# Fitting a nanobody to a helix and a tail

A leucine sits one place from the end of the target chain, offering both a greasy side chain and an exposed stretch of backbone. It belongs to a DRBM domain-containing protein from the fungal family Omphalotaceae, and our binder is a 120-residue nanobody.

Target sequence: MNPILPSPLISTISLSMDEFVHALNNLAQSRHLTVYYSDTHTGTQHAGVWLSIVYINGVEHGRGTGTSRKDAHAAAAKEALRVLELV

Starting nanobody: EVQLVESGGGLVQPGGSLRLSCTTSTSIFNLERMGWYRQAPGKQRELVASIILDSLILYADSMKGRFTISRDNARNTVFLEMNNLTTEDTAVYYCNAKQLTSLVPPFKYWGQGTQVTVSS

Predicted complex (target, then binder):
């Protein structure tokens, strides 16, 4: 019995920003890379911006900004994947 | 060094479905990104779908909801399930792989392509 059935349509769901952080983390675990984020907040608590810089094995691979740390991380992770030409 | 072999193309009626397969000569765990591209007559090659390991799937906007990419590590195979096909989907479909050897631009590999023809 070889049940090659069509997968559910779940894999066609729109990609969220959190998926980029997860993908970079999964890549890092699979390839034994060290991933580190440097987070800086500037401005007032209610009107400020987060800047995140992501380093892979000590080398900067991306920067991202956002109104939350989570959004800044996602933007930085996306840029790192683009620099690696995976996205 | 890495060979990619596509199969599953053919002639199908509009509204029909096909499943393409891309089998690799190495473990697909060693290929960080697998993807499908297509080239229609008179057009440039375009991305259809890609998958990074098991965790990031990207689709071109026009394929969302109709096409599904998946991988089977045990068979070293990446699939493209294509549903609700139209004549605009007629193209040669190419499997592509990217392999990181370090934190530099990856090695890239291409299959020879498989023809998909959607016609009444």
């Amino acid at each position: 019995m070889n049940p090659i059935l069509p997968s559910p349509l779940i894999s066609t769901i729109s990609l969220s920003m959190d998926e980029f952080v997860h993908a970079l983390n999964n890549l890092a675990q699979s390839r034994h890379l060290t991933v580190y984020y440097s987070d800086t907040h500037t401005g007032t608590q209610h009107a400020g911006v987060w800047l995140s810089i992501v380093y892979i094995n000590g080398v900067e691979h991306g920067r991202g900004t956002g109104t939350s740390r989570k959004d800044a991380h996602a933007a930085a992770a996306k840029e790192a994947l683009r620099v690696l030409e995976l996205v | 060094e890495v060979q990619l072999v596509e199969s599953g193309g053919g002639l199908v009626q509009p509204g029909g479905s096909l499943r393409l397969s891309c089998t690799t000569s190495t473990s697909i765990f060693n290929l960080e990104r697998m993807g499908w591209y297509r080239q229609a007559p008179g057009k440039q090659r375009e991305l259809v779908a890609s998958i990074i390991l098991d965790s990031l799937i990207l689709y071109a906007d026009s394929m969302k909801g109709r096409f599904t990419i998946s991988r089977d590590n045990a068979r070293n195979t990446v699939f493209l399930e294509m549903n609700n096909l139209t004549t605009e989907d007629t193209a040669v479909y190419y499997c592509n792989a990217k392999q990181l050897t370090s934190l530099v631009p990856p090695f890239k590999y291409w299959g020879q392509g498989t023809q998909v023809t959607v016609s009444s």

Every structure and binding outcome here is computed, and nothing has been measured. Residues are numbered sequentially along each chain, without an antibody numbering scheme.

That leucine is the target's Leu86, in a tail running from Glu85 to Val87. The site also includes a target helix spanning Glu19 to Arg31 and a hydrophobic patch around the target's Leu33 and Leu84. All three of the nanobody's binding loops, CDR1 to CDR3, take part. Each candidate edits the best design so far, called the template.

## CDR3 and the target's tail

Q: What do Ser102→Arg, Val104→Leu and Pro105→Arg do at the tip of CDR3?

A: Predicted affinity rises, and this candidate becomes the template. Val104 had no lasting contact, whereas the longer leucine reaches the target's Leu33 and Leu84. Pro105 only grazed the target's Glu85, and neither new arginine holds a contact. The pose moves, and a backbone hydrogen bond to the target's Arg31 passes from the binder's Phe29 to its Leu100. Better hydrophobic packing is a plausible cause, though no edit is isolated.

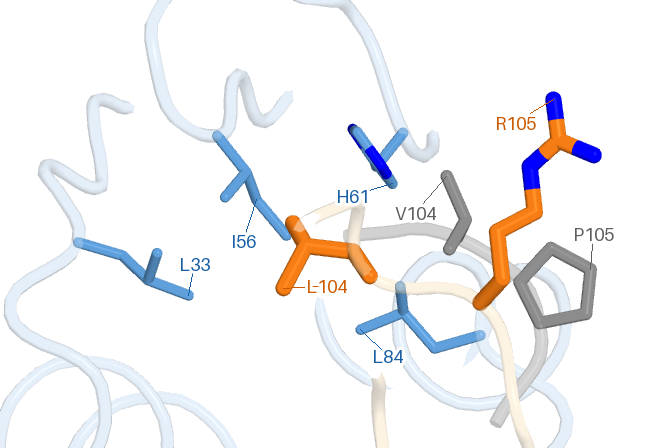
Val104→Leu and Pro105→Arg near the target's Leu33, Ile56, His61 and Leu84, with old side chains gray, new ones orange and target residues blue. In every panel, a dashed line is a polar contact in that particular model; some don't hold up in repeat predictions, and the text doesn't count them.

Q: How does Ser55→Phe in CDR2 fare alongside Lys98→Arg and Leu100→Thr in CDR3?

A: It scores far below the template, with no reliable binding pose. Ser55 hydrogen-bonded to the target's Asn26, which a phenyl ring cannot do. Lys98 bonded to the backbone of the target's Glu85, and Leu100 rested on the target's Leu27 and Leu86. Any of these edits could be responsible.

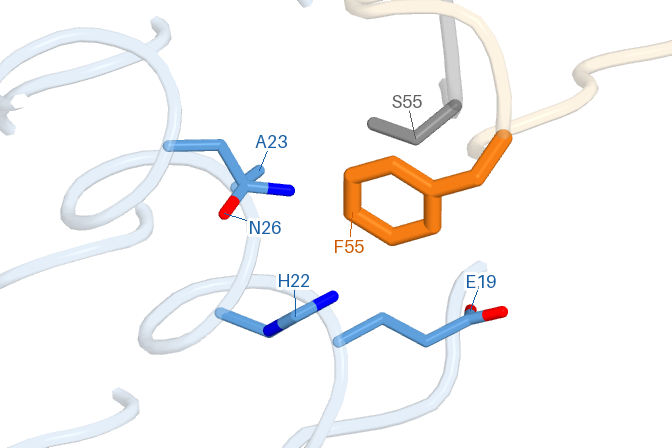
Ser55→Phe beside the target's Glu19, His22, Ala23 and Asn26.

Q: What about Arg33→His in CDR1 with Pro106→Leu in CDR3?

A: The pair is predicted to be severely damaging. Arg33 packed against the target's Leu86 and hydrogen-bonded to its backbone, while the shorter histidine hardly reaches it. The binder's Leu100 loses that leucine too. Leu106 keeps proline's contact with the target's Glu85, so suspicion leans toward position 33.

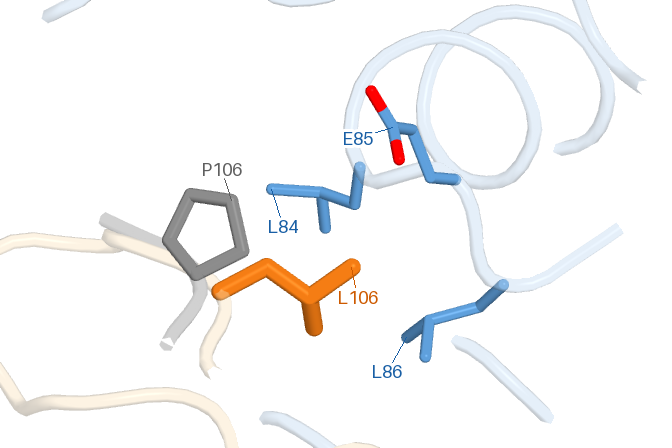
Pro106→Leu next to the target's Leu84, Glu85 and Leu86.

## Along the target's helix

Q: What follows from Leu53→Ala in CDR2?

A: Predicted affinity holds about level, and the template stays. Alanine gives up the target's Leu27 but keeps the contact with its Ala23 and the backbone hydrogen bond to its Asn26. The leucine's extra bulk appears dispensable.

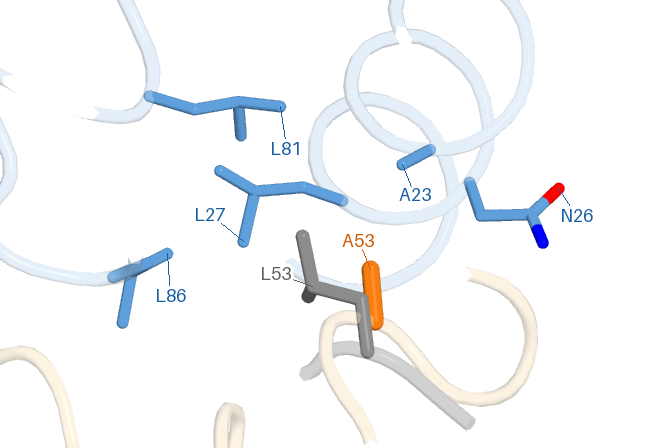
Leu53→Ala facing the target's Ala23, Asn26 and Leu27.

Q: How do Glu32→Asn, Ile57→Ala and Leu100→Phe, one in each loop, work together?

A: Predicted affinity falls steeply, and no convincing complex forms. Glu32 made a salt bridge with the target's Arg31, which neutral asparagine cannot reproduce. Phenylalanine may also crowd the space Leu100 filled against the target's Leu27 and Leu86. Ile57 only brushed the target's Leu15.

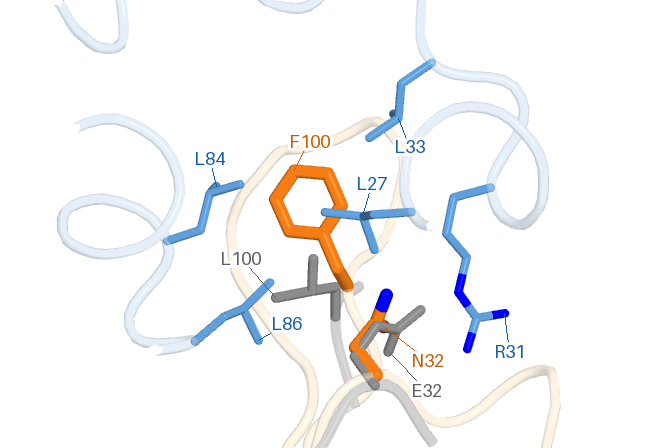
Leu100→Phe and Glu32→Asn among the target's Leu27, Arg31, Leu33 and Leu86.

Q: And Leu53→Pro?

A: This edit is predicted to be very damaging, leaving no dependable pose. Since alanine is tolerated, lost bulk is an unlikely cause. Proline lacks an amide hydrogen and restricts the backbone, so it probably disturbs the loop where it bonds to the target's Asn26.

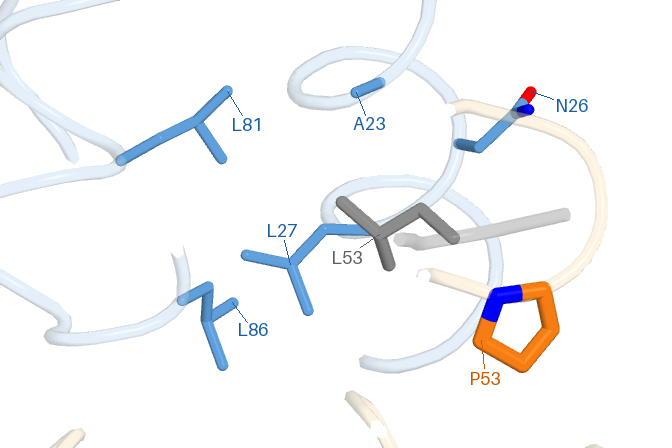
Leu53→Pro facing the target's Ala23, Asn26 and Leu27.

## The rim and the tail

Q: What is the effect of Tyr59→Glu at the end of CDR2?

A: It is predicted to be tolerated, scoring about even, and is not carried forward. Tyrosine skimmed the target's Ile10 and Ser11, and glutamate skims its Ser11 and Ile13 in a shifted pose. Such a peripheral position seems able to take a charge.

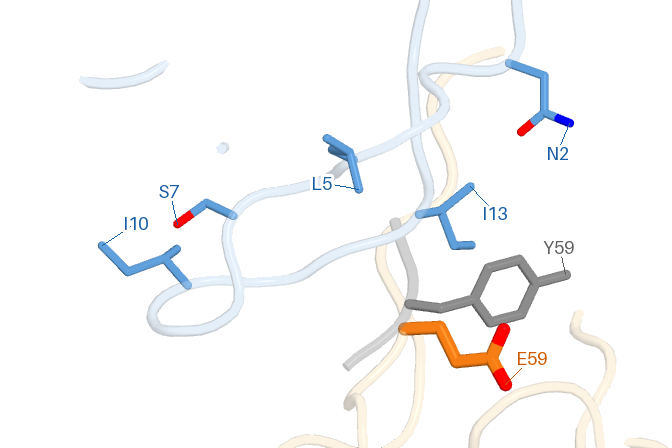
Tyr59→Glu near the target's Leu5, Ser7, Ile10 and Ile13.

Q: Where do Glu32→Gln, Ile57→Thr and Pro106→Arg lead?

A: The candidate scores far below the template and finds no trustworthy pose. Glutamine keeps glutamate's shape but loses the charge that paired with the target's Arg31. That may matter, but replacing the rigid proline against the target's Glu85, or the marginal Ile57, could also contribute.

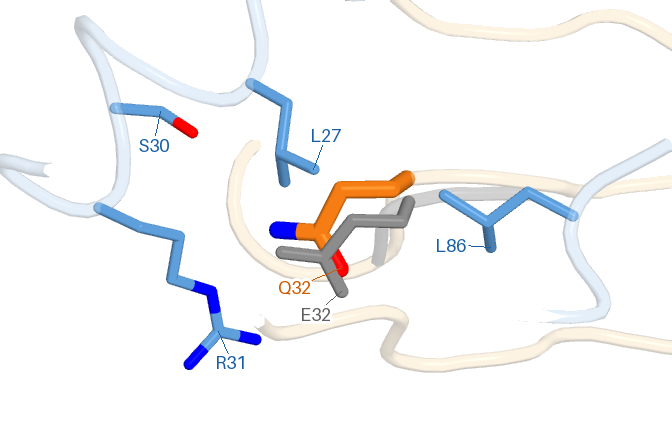
Glu32→Gln by the target's Leu27, Ser30, Arg31 and Leu86.

Q: What happens with Arg33→Trp, Tyr59→Val and Leu100→Trp?

A: Predicted affinity drops sharply, without a credible pose. Arg33 and Leu100 both lay against the target's Leu86, and two large rings may not fit there. Tyr59 had little contact to lose.

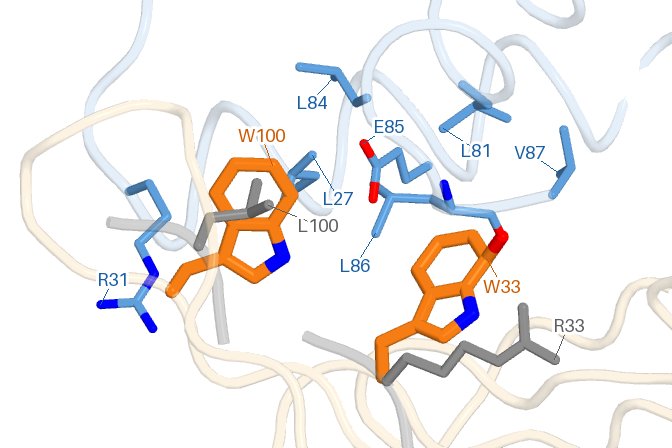
Leu100→Trp and Arg33→Trp around the target's Leu27, Arg31, Glu85 and Leu86.

Q: How does Ile52→Ser in CDR2 compare?

A: It scores far lower, and the complex is no longer placed reliably. Ile52 covered the target's Leu86 and Val87. A small, polar serine presumably leaves them poorly buried, and here the result traces to one edit.

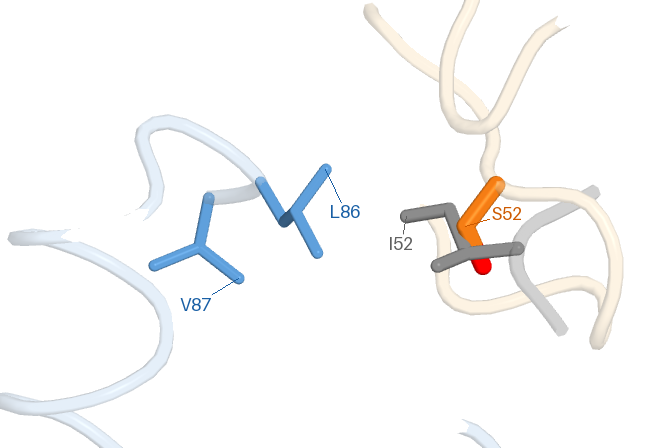
Ile52→Ser opposite the target's Leu86 and Val87.

## Around the target's Ala23 and Arg31

Q: What comes of Leu53→Phe with Leu56→Arg in CDR2?

A: Together they are predicted to be highly damaging, with no clear pose. Leu56 sat against the target's Leu15, Glu19, Phe20 and Ala23. Despite the glutamate, this surface is mostly nonpolar and may not suit arginine. A ring at 53 could also be too large against the helix.

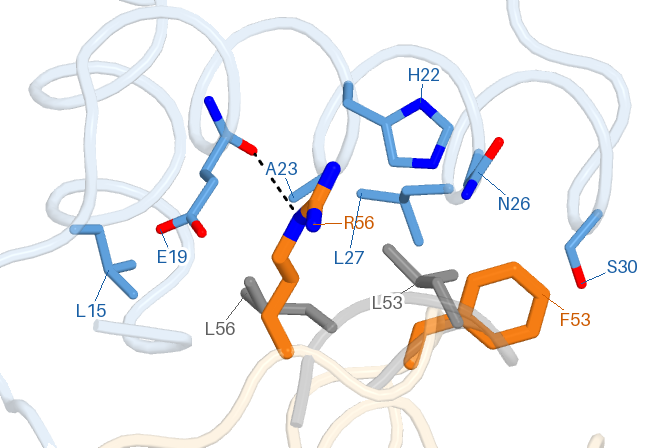
Leu56→Arg and Leu53→Phe along the target's Leu15, Glu19, Ala23, Asn26 and Leu27.

Q: What does Glu32→Asp do in CDR1?

A: Predicted affinity rises, making this the new template. Aspartate keeps the salt bridge to the target's Arg31 and the contact with its Leu27, while releasing its Leu86. Elsewhere some contacts fade, but the binder's Leu58 gains the target's Val87, and its Phe29 takes back the bond to the target's Arg31. A shorter acid may let the loops seat better.

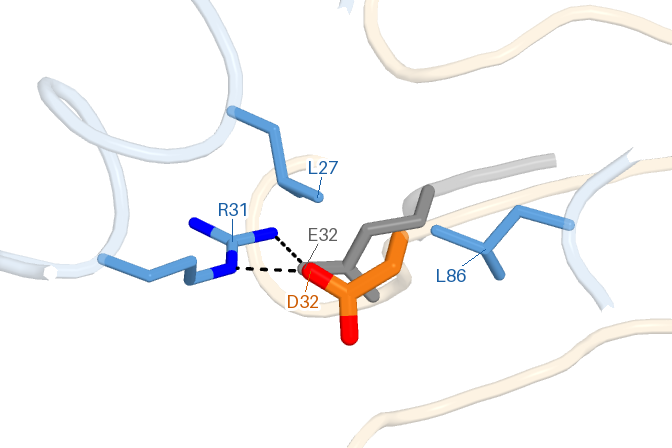
Encircling Glu32→Asp are the target's Leu27, Arg31 and Leu86.

## Where CDR1 and CDR3 meet the target

Q: How do Phe29→Trp, Lys98→Tyr and Leu100→Arg perform?

A: They score far below the template, in a shifted pose. Trp29 keeps the backbone bond to the target's Arg31, but Tyr98 loses lysine's hydrogen bond to the target's Glu85. Arg100 bonds to the backbone of the target's Leu84, giving up its Leu27 and Leu86. The binder's Arg33 also loses its hydrogen bond, so a looser hold on the tail is the likely problem.

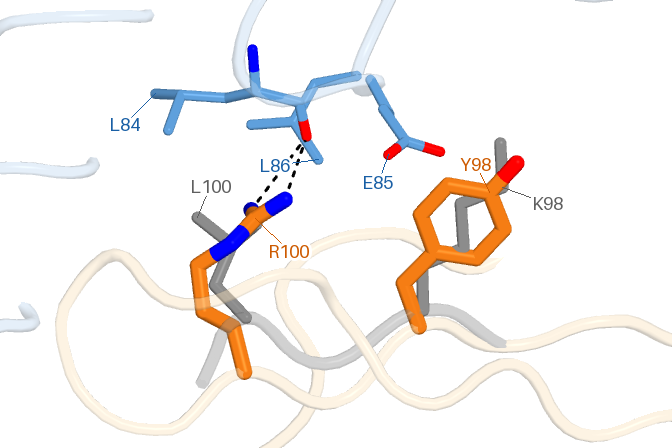
Leu100→Arg and Lys98→Tyr at the target's Leu84, Glu85 and Leu86.

Q: What about Phe29→Tyr, Asp32→Met and Arg33→Phe, all in CDR1?

A: Predicted affinity falls a long way, and no pose is convincing. Methionine cannot form the salt bridge to the target's Arg31, and phenylalanine's side chain cannot hydrogen-bond to the target's Leu86. Either loss could explain it, and the tyrosine's role is unresolved.

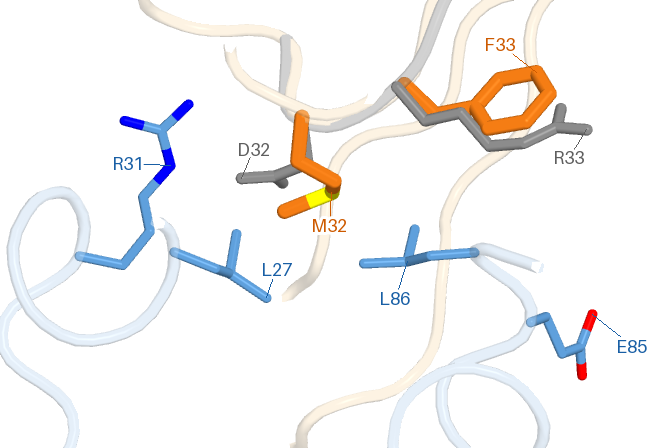
Asp32→Met and Arg33→Phe near the target's Leu27, Arg31, Glu85 and Leu86.

Q: How does Arg33→Lys fare alone?

A: It is predicted to be damaging, though less drastically. Lysine keeps both the packing and the hydrogen bond at the target's Leu86, but the binder's Leu100 loses touch with that residue. Arginine's broad, flat end may organize this spot better than charge alone can.

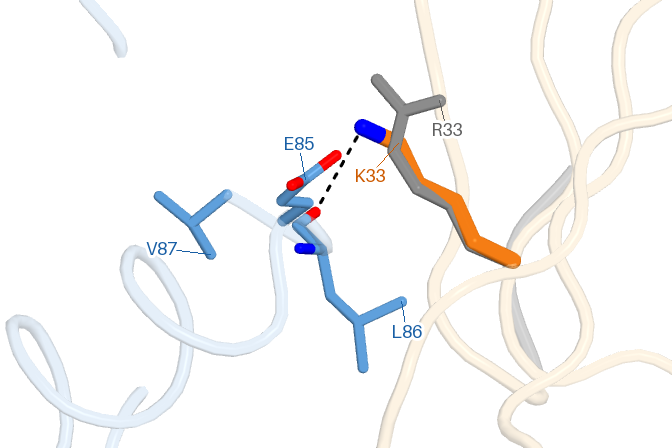
Arg33→Lys beside the target's Glu85, Leu86 and Val87.

Q: What results from Phe29→Ser in CDR1 and Gln99→Asn in CDR3?

A: The candidate scores far below the template. Position 29 loses its backbone bond to the target's Arg31 and only grazes its Ser30, while Asn99 makes a faint contact where glutamine had no steady one. The pose shifts, and the binder's Lys108 loses its salt bridge to the target's Glu85. The edits may alter loop shape, since neither old side chain packed steadily on the target.

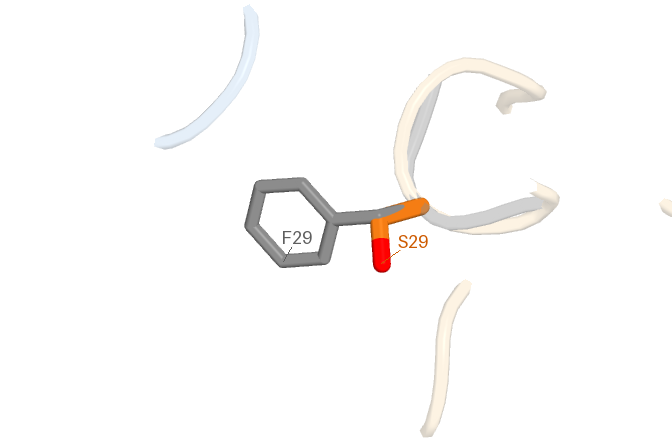
Phe29→Ser, with no target residue near enough to draw.

## CDR2 between helix and tail

Q: What happens when Leu53→Ala is paired with Leu58→Ile?

A: The pair is predicted to be advantageous and becomes the template. Ala53 trades packing on the target's Asn26 and Leu27 for contact with its Ala23 and a backbone bond to its Asn26. Ile58, like leucine, rests on the target's Val87. The pose adjusts, and the binder's Asp32 reaches the target's Leu86. Leu53→Ala alone was neutral on an earlier template, so the gain could come from isoleucine or from the combination.

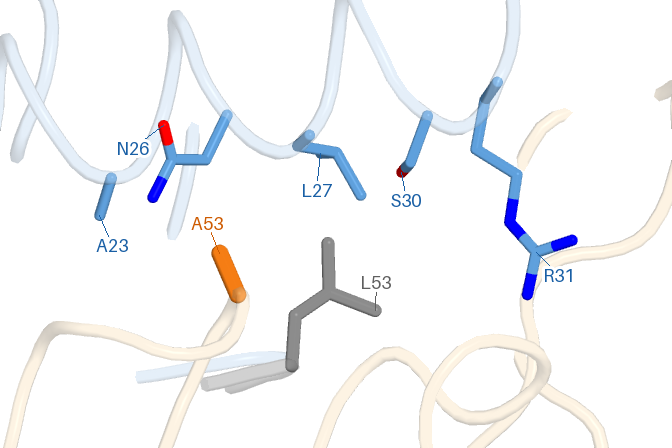
Leu53→Ala against the target's Ala23, Asn26, Leu27, Ser30 and Arg31.

## The whole interface

This last candidate is the best overall, carrying Glu32→Asp, Leu53→Ala, Leu58→Ile, Ser102→Arg, Val104→Leu and Pro105→Arg. It scores far above the starting nanobody, though its predicted interface is only moderately confident.

Final nanobody: EVQLVESGGGLVQPGGSLRLSCTTSTSIFNLDRMGWYRQAPGKQRELVASIIADSLIIYADSMKGRFTISRDNARNTVFLEMNNLTTEDTAVYYCNAKQLTRLLRPFKYWGQGTQVTVSS

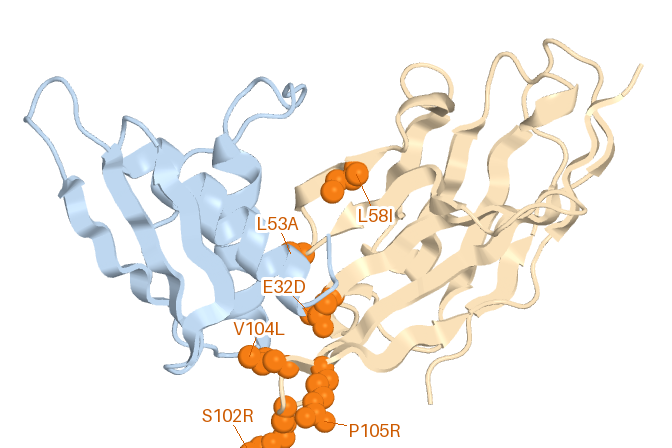
The final complex, with the target pale blue, the binder pale orange and side chains that differ from the start as orange spheres.

The predictions favor a binder that surrounds the target's tail. Single edits support hydrophobic Ile52 over the target's Leu86 and Val87, and Arg33 bonding to the backbone of that leucine. In the final model, Leu100 and Ile58 add nonpolar cover, while Lys98 and Lys108 engage the target's Glu85.

Along the helix, the predictions favor an acid at binder position 32 facing the target's Arg31, with aspartate ahead of glutamate. Alanine suffices at 53, and the best design keeps Ser55 bonded to the target's Asn26 and Leu56 on its Phe20 and Ala23. The binder's Leu104 covers the target's Leu33 and Leu84.

They argue against serine at binder position 52, proline at 53 and even lysine at 33. Neutral residues at 32 and replacements for Phe29, Lys98 or Leu100 also look risky, although that evidence comes only from combined edits.